The target is a HypC/HybG/HupF family hydrogenase formation chaperone from a Chloroflexota bacterium, possibly just one domain of it.

Target sequence: MCLVLPSRVVALGDNQVEVELADGQRAVVDATLKPDLSVGDYVLVDRGIVVDSIAADEAQVILSMYREIGELLEAEDARA

Starting design, a 69-residue helical minibinder: SFLKYLEKLSPREMREFLELAMEMIEKKIREAEESGDEEKAKRYKRVFKILKRQFKKFEEEHEELEEEQ

This is the structural model for those sequences.
């Protein structure tokens, strides 16, 4: 299953960043391709590597949409 | 709660999720364009491209759904 959720940078390191995943867990990922990240930036991570950065408002749109859809589908399952 | 639900989705349920996400972002684009909010429309179009890549990656990884006839 390959749903890439935006992750927020919470700490910087040498060629690595620590990110907070959508579920609140933290992971250290390879940031070599994006050396200019700052704490608070949002990133897309593929297989442990930062592959893009996105604007915070874009990340919020994605997370809000996924939450809304998940809640709608969860409610449908409860009625079934 | 919704994150726990997402972790349990079958490939078919994930396809439905992604299809709904694509429909929702398309609606957001239309609404932003109708309101004349060009910046919001640009933002949603960038989100659309991200979601489209996600859907394509999902399809490549889960083509087995077609084997059920």

The binder's first three helices lie against the target's long helix, which runs from about Asp57 to Asp77, and reach its N-terminal loop. None of these binders has been made or tested, so every structure and outcome is a computed prediction. Mutated residues always belong to the binder, and the residues they touch belong to the target.

The first mutant has arginine in place of Tyr5, glutamine in place of Phe17 and alanine in place of Glu61. Tyr5 lies on Leu73 and Glu74 and hydrogen-bonds to Asp77, Phe17 rests on Leu3, Tyr66 and Ile69, and Glu61 has no steady partner. The combination is predicted to be harmful. Arg5 forms a salt bridge with Asp77 and Gln17 reaches only Leu73, probably poor compensation for two aromatic rings.

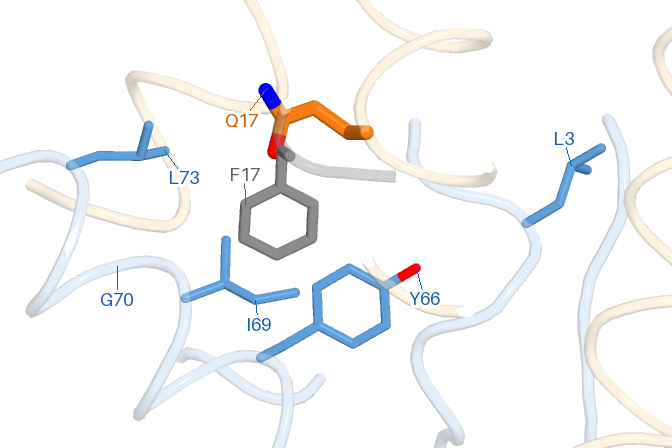
Glutamine in place of Phe17 near target Leu3, Tyr66 and Ile69, with the old side chain gray, the new one orange and target residues blue. The close-ups each come from a single predicted structure, whose polar contacts are dashed; some don't hold up in repeat predictions, and the text doesn't count them.

Next come tryptophan in place of Met14, which touches Leu3, and leucine in place of Gln54, which hydrogen-bonds to Val4's backbone. These are predicted to be harmless, though no improvement, and are not kept. Trp14 meets Cys2, Val4 and Tyr66, and Leu54 meets Val4 and Leu44, so new packing may just offset the lost bond.

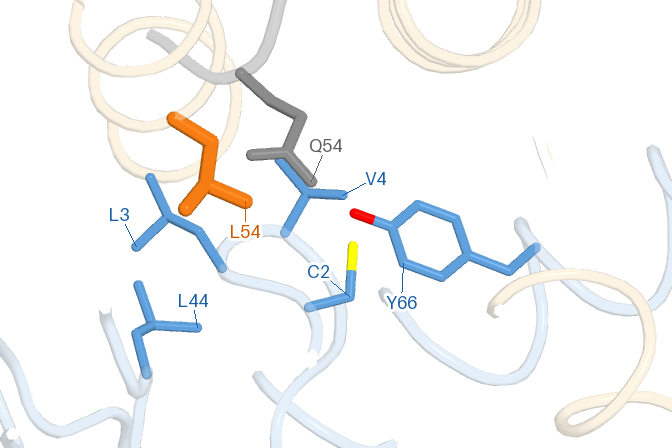
Leucine in place of Gln54, near target Val4 and Leu44.

With tryptophan in place of Phe17 and leucine in place of Lys28, which lies against Met65, the design is less likely to bind, by the model. No reliable pose emerges, so contacts cannot explain why.

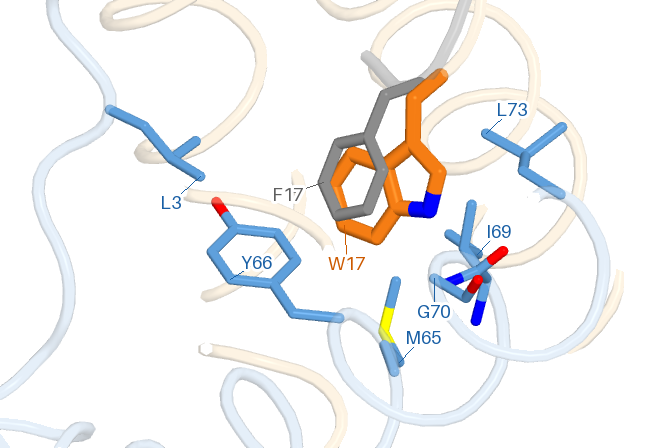
Tryptophan in place of Phe17, overlaid on the earlier pose near target Tyr66 and Ile69.

Another mutant puts tryptophan in place of Phe2, which covers Tyr66, Arg67 and Gly70, and valine in place of Arg43, a salt-bridge partner of Asp57. The pair is predicted to be helpful, making this the best design so far. Trp2 extends to Glu71, and Val43 sits against Asp57 and Glu58. The broader ring may suit the flat surface around glycine.

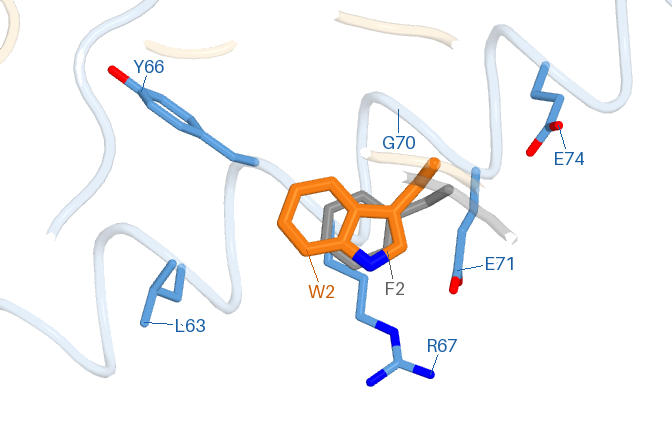
Tryptophan in place of Phe2, near target Tyr66, Arg67 and Gly70.

That design receives methionine in place of Phe17, glutamine in place of Leu20 and tryptophan in place of Leu51. Phe17 now also reaches Leu73, Leu20 covers Ile69 and Leu73, and Leu51 touches Tyr66. By the model, binding becomes less likely. Trp51 adds Ile62 and Met65, but Met17 misses Leu73 and Gln20 only grazes Ile69, presumably leaving this greasy patch poorly covered.

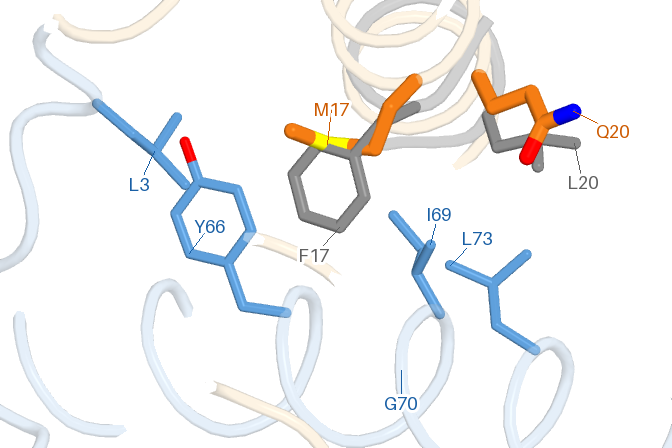
Methionine in place of Phe17 and glutamine in place of Leu20, near target Ile69 and Leu73.

Now isoleucine goes in place of Leu18, which brushes Leu3, arginine in place of Val43, beside Asp57, and arginine in place of Phe58, which touches Met1. The set is predicted to be harmless, with no gain, and is dropped. Ile18 finds no partner, Arg58 still touches Met1, and Arg43 regains its salt bridge. This hints that Trp2 matters more than Val43, without isolating either.

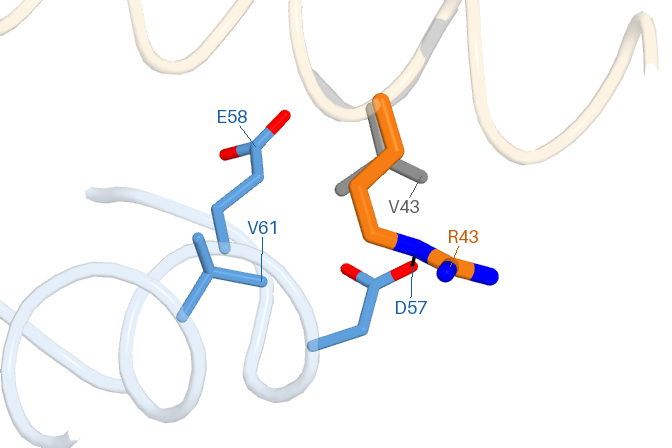
Arginine in place of Val43, near target Asp57 and Glu58.

Three residues around the target's Leu73 change together: glutamine in place of Tyr5, tyrosine in place of Phe17 and glutamate in place of Leu20. The predicted effect is harmful. Gln5 keeps the Asp77 hydrogen bond, but Tyr17 loses Leu3 and Tyr66, and Glu20 disengages. A carboxylate is probably ill-suited to this nonpolar patch.

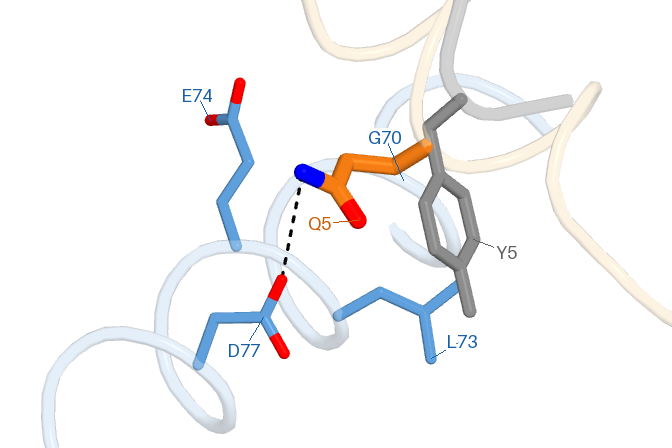
Glutamine in place of Tyr5, near target Leu73, Glu74 and Asp77.

Methionine in place of Phe17 returns, with valine in place of Ile50, which touches Ile62, and leucine in place of Lys57, which pairs with Asp46. This mutant is less likely to bind, by the model. Val50 adds Leu44, but Met17 again misses Leu73 and the salt bridge disappears; either loss could matter.

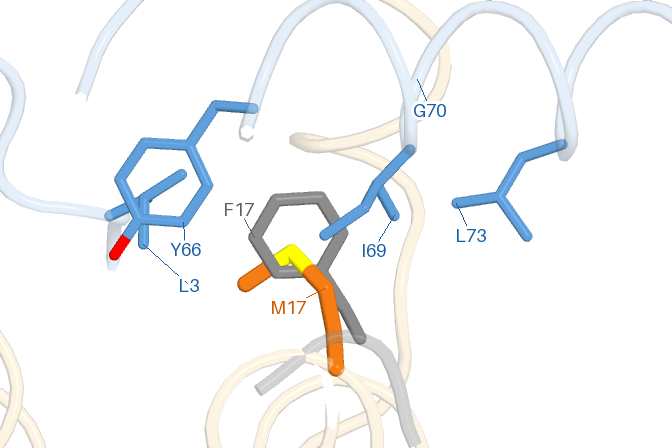
Methionine in place of Phe17, near target Tyr66, Ile69 and Leu73.

The following mutant has isoleucine in place of Leu6, which skims Leu3, Tyr66 and Gly70, leucine in place of Phe17, and tryptophan in place of Tyr44, which rests on Val61. It is predicted to be very harmful. Ile6 settles on Tyr66 and Gly70 and Trp44 keeps Val61, but Leu17 loses Leu3 and Leu73, perhaps being too small to span them.

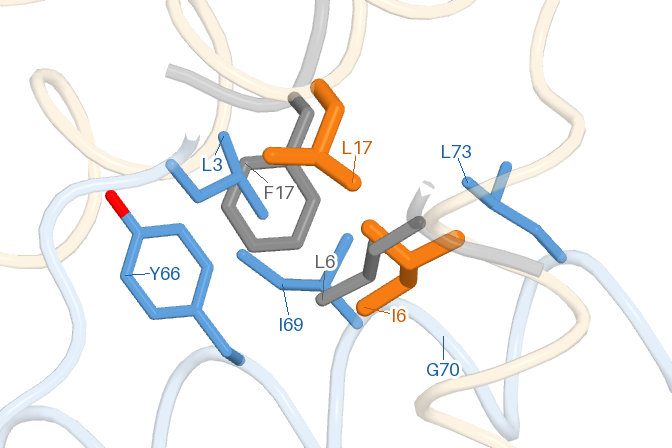
Leucine in place of Phe17 and isoleucine in place of Leu6, near target Leu3, Tyr66 and Leu73.

Along the target's long helix come methionine in place of Leu20 (on Ile69 and Leu73), arginine in place of Met24 (on Met65, Glu68 and Ile69) and phenylalanine in place of Leu51 (on Tyr66). The model finds binding more likely, and this becomes the best design so far. Met20 keeps both partners, Arg24 lies along Met65 and Ile69, and Phe51 spreads over Ile62, Met65 and Tyr66. Fuller hydrophobic coverage is a plausible reason.

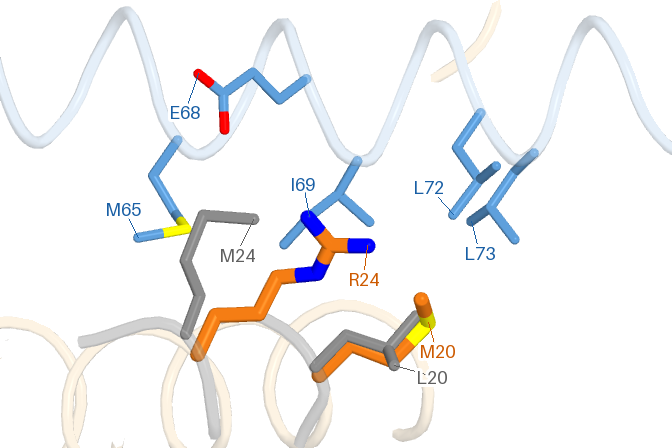
Arginine in place of Met24 and methionine in place of Leu20, near target Met65, Ile69 and Leu73.

Onto this go phenylalanine in place of Tyr5, histidine in place of Phe17 and lysine in place of Arg53, which now pairs with Asp52. The design is far less likely to bind, by the model. Phe5 still packs but cannot hydrogen-bond to Asp77, His17 keeps only Ile69, and Lys53 hardly reaches Asp52. These losses probably add up.

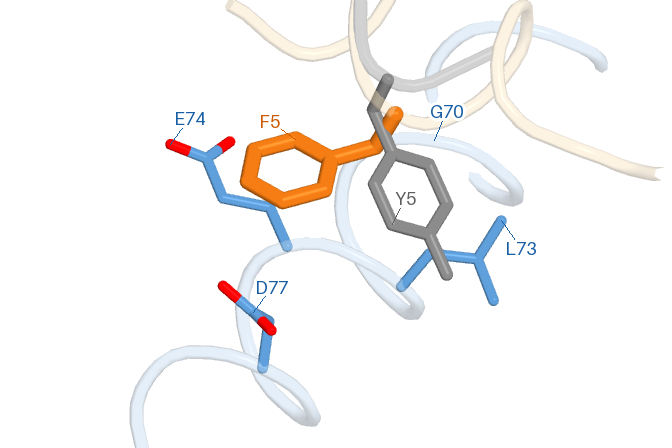
Phenylalanine in place of Tyr5, near target Leu73 and Asp77.

Leucine in place of Met20 and aspartate in place of Arg24, both on Ile69, accompany leucine in place of Val47, which sits among Glu58, Val61 and Ile62. Together they are predicted to be strongly harmful. Leu47 keeps its partners, Leu20 disengages, and Asp24 retains only Met65. Leucine made contact at position 20 earlier, so suspicion falls on the short aspartate near an acidic helix.

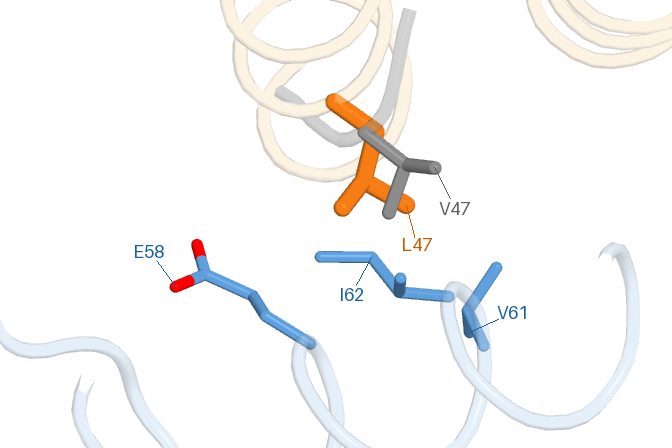
Leucine in place of Val47, near target Glu58, Val61 and Ile62.

The binder's first helix takes aspartate in place of Trp2 (on Tyr66 and Arg67), asparagine in place of Leu3 (on Ala22 and Asp23) and leucine in place of Tyr5. Binding becomes much less likely, by the model. Asp2 loses contact, Asn3 merely brushes Glu74, and Leu5 moves to Tyr66 and Gly70, suggesting that the helix slips.

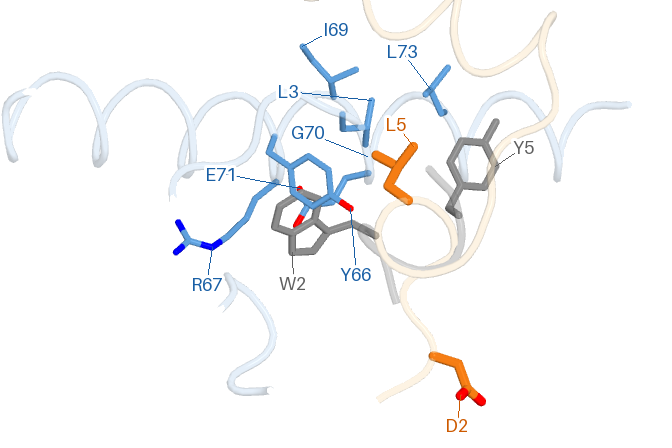
Leucine in place of Tyr5 and aspartate in place of Trp2, near target Tyr66, Arg67 and Gly70.

Methionine in place of Lys28 (on Met65), alanine in place of Arg53 (paired with Asp52) and tyrosine in place of Glu61 (now on Met1) are predicted to be harmful. Met28 and Tyr61 keep those contacts, leaving the lost salt bridge as the likeliest cause.

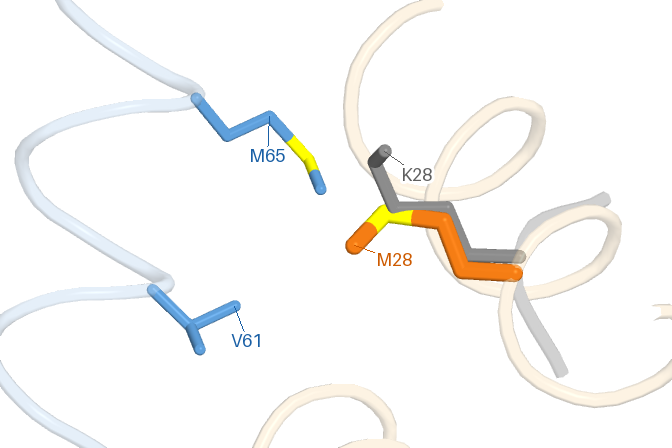
Methionine in place of Lys28, near target Val61 and Met65.

Next are tyrosine in place of Leu3 (by Asp23), lysine in place of Tyr5 and tyrosine in place of Met20 (both on Leu73). The prediction is that they are very harmful. Tyr3 hydrogen-bonds to Asp23 and Lys5 pairs with Asp77, but Tyr20 shifts to Ile69 and Leu72. New polar bonds apparently cannot replace the packing on Leu73.

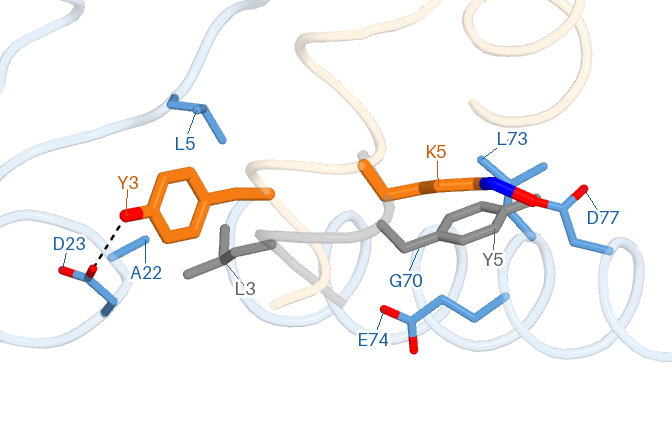
Lysine in place of Tyr5 and tyrosine in place of Leu3, near target Asp23, Leu73 and Asp77.

A further mutant carries proline in place of Ser1 (grazing Glu74), threonine in place of Lys28 (on Met65) and arginine in place of Tyr44 (on Val61). By the model, it is less likely to bind. Pro1 and Arg44 keep the same neighbours, while the shorter Thr28 scarcely reaches Met65, which may be part of the cost.

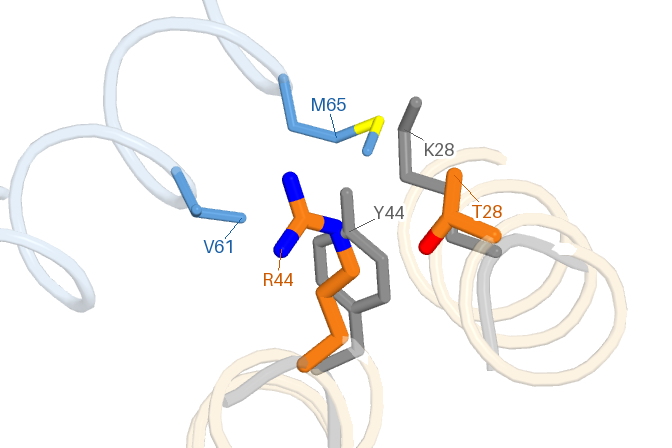
Arginine in place of Tyr44 and threonine in place of Lys28, near target Val61 and Met65.

Tyrosine in place of Phe17 recurs, with glycine in place of Ala21 (on Tyr66) and glycine in place of Glu61 (on Met1). This is predicted to be highly harmful. Tyr17 again loses Leu3 and Tyr66, and both glycines give up their partners. Glycine's flexibility may also weaken the helices.

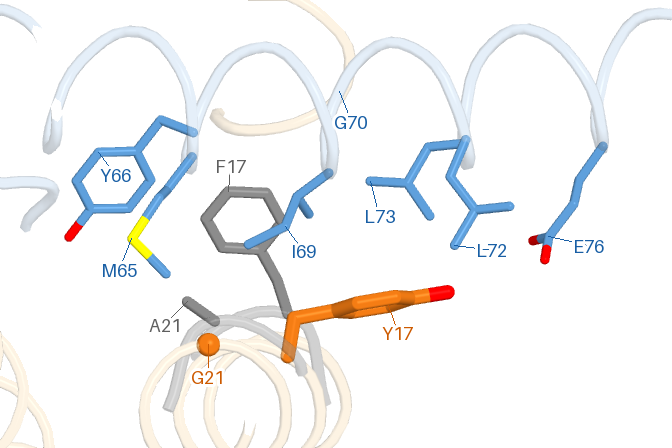
Tyrosine in place of Phe17 and glycine in place of Ala21, near target Met65, Tyr66 and Ile69.

Three residues without steady target contacts change next: arginine in place of Glu16, valine in place of Ile29 and alanine in place of Glu66. They are predicted to be helpful and carry forward into the best design so far. Only Arg16 engages the target, in a salt bridge with Glu76, so the charge reversal is the probable reason.

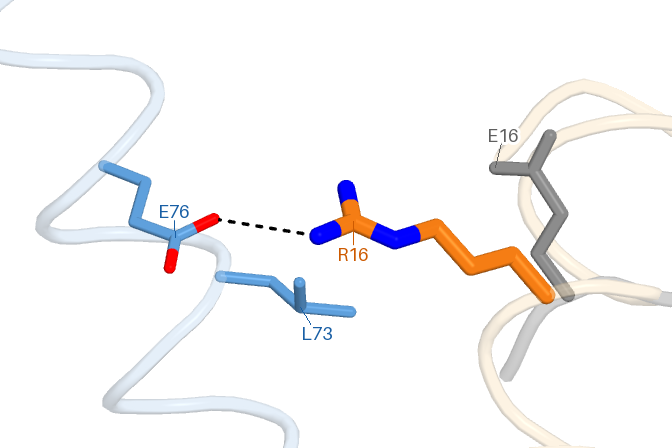
Arginine in place of Glu16, near target Leu73 and Glu76.

That design then takes glutamate in place of Trp2 (on Tyr66 and Arg67), phenylalanine in place of Tyr5 (bonded to Asp77) and alanine in place of Glu7 (without a partner). It is far less likely to bind, by the model. Glu2 pairs with Arg67, Phe5 touches only Gly70, and Ala7 stays free. Lost ring packing and the missing hydrogen bond probably outweigh the salt bridge.

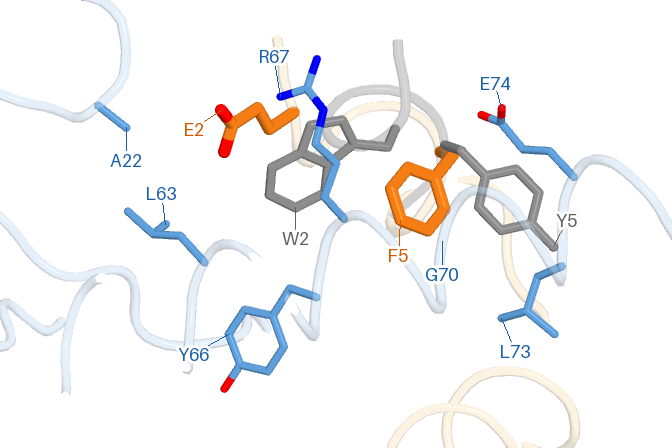
Phenylalanine in place of Tyr5 and glutamate in place of Trp2, near target Tyr66, Arg67 and Gly70.

The overall best therefore carries Trp2, Arg16, Met20, Arg24, Val29, Val43, Phe51 and Ala66. By the model, it is far more likely to bind than the starting design, and its interface is confidently predicted.

Final design: SWLKYLEKLSPREMRRFLEMAMERIEKKVREAEESGDEEKAKVYKRVFKIFKRQFKKFEEEHEELAEEQ

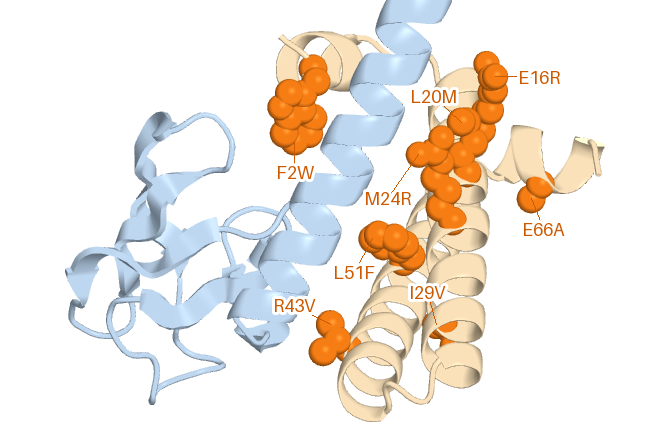
The final complex, with the target pale blue, the binder pale orange and the changed side chains as orange spheres.

For this target, the predictions favor covering the hydrophobic stripe of Ile62, Met65, Tyr66, Ile69 and Leu73. The binder does this with phenylalanines at 17 and 51, a nonpolar chain at 20, and long chains at 24 and 28. Its first helix does best with tryptophan at 2 and tyrosine at 5, whose hydroxyl reaches Asp77. Around the edge, the predictions favor positive residues at 16, 53 and 57, facing the target's Glu76, Asp52 and Asp46.

They disfavor acids at binder positions 2, 20 and 24, glycines within the helices, and trading aromatic packing for salt bridges. Every mutant replacing Phe17 or Tyr5 fares worse, although mutations always come in groups, so each position's share remains an inference.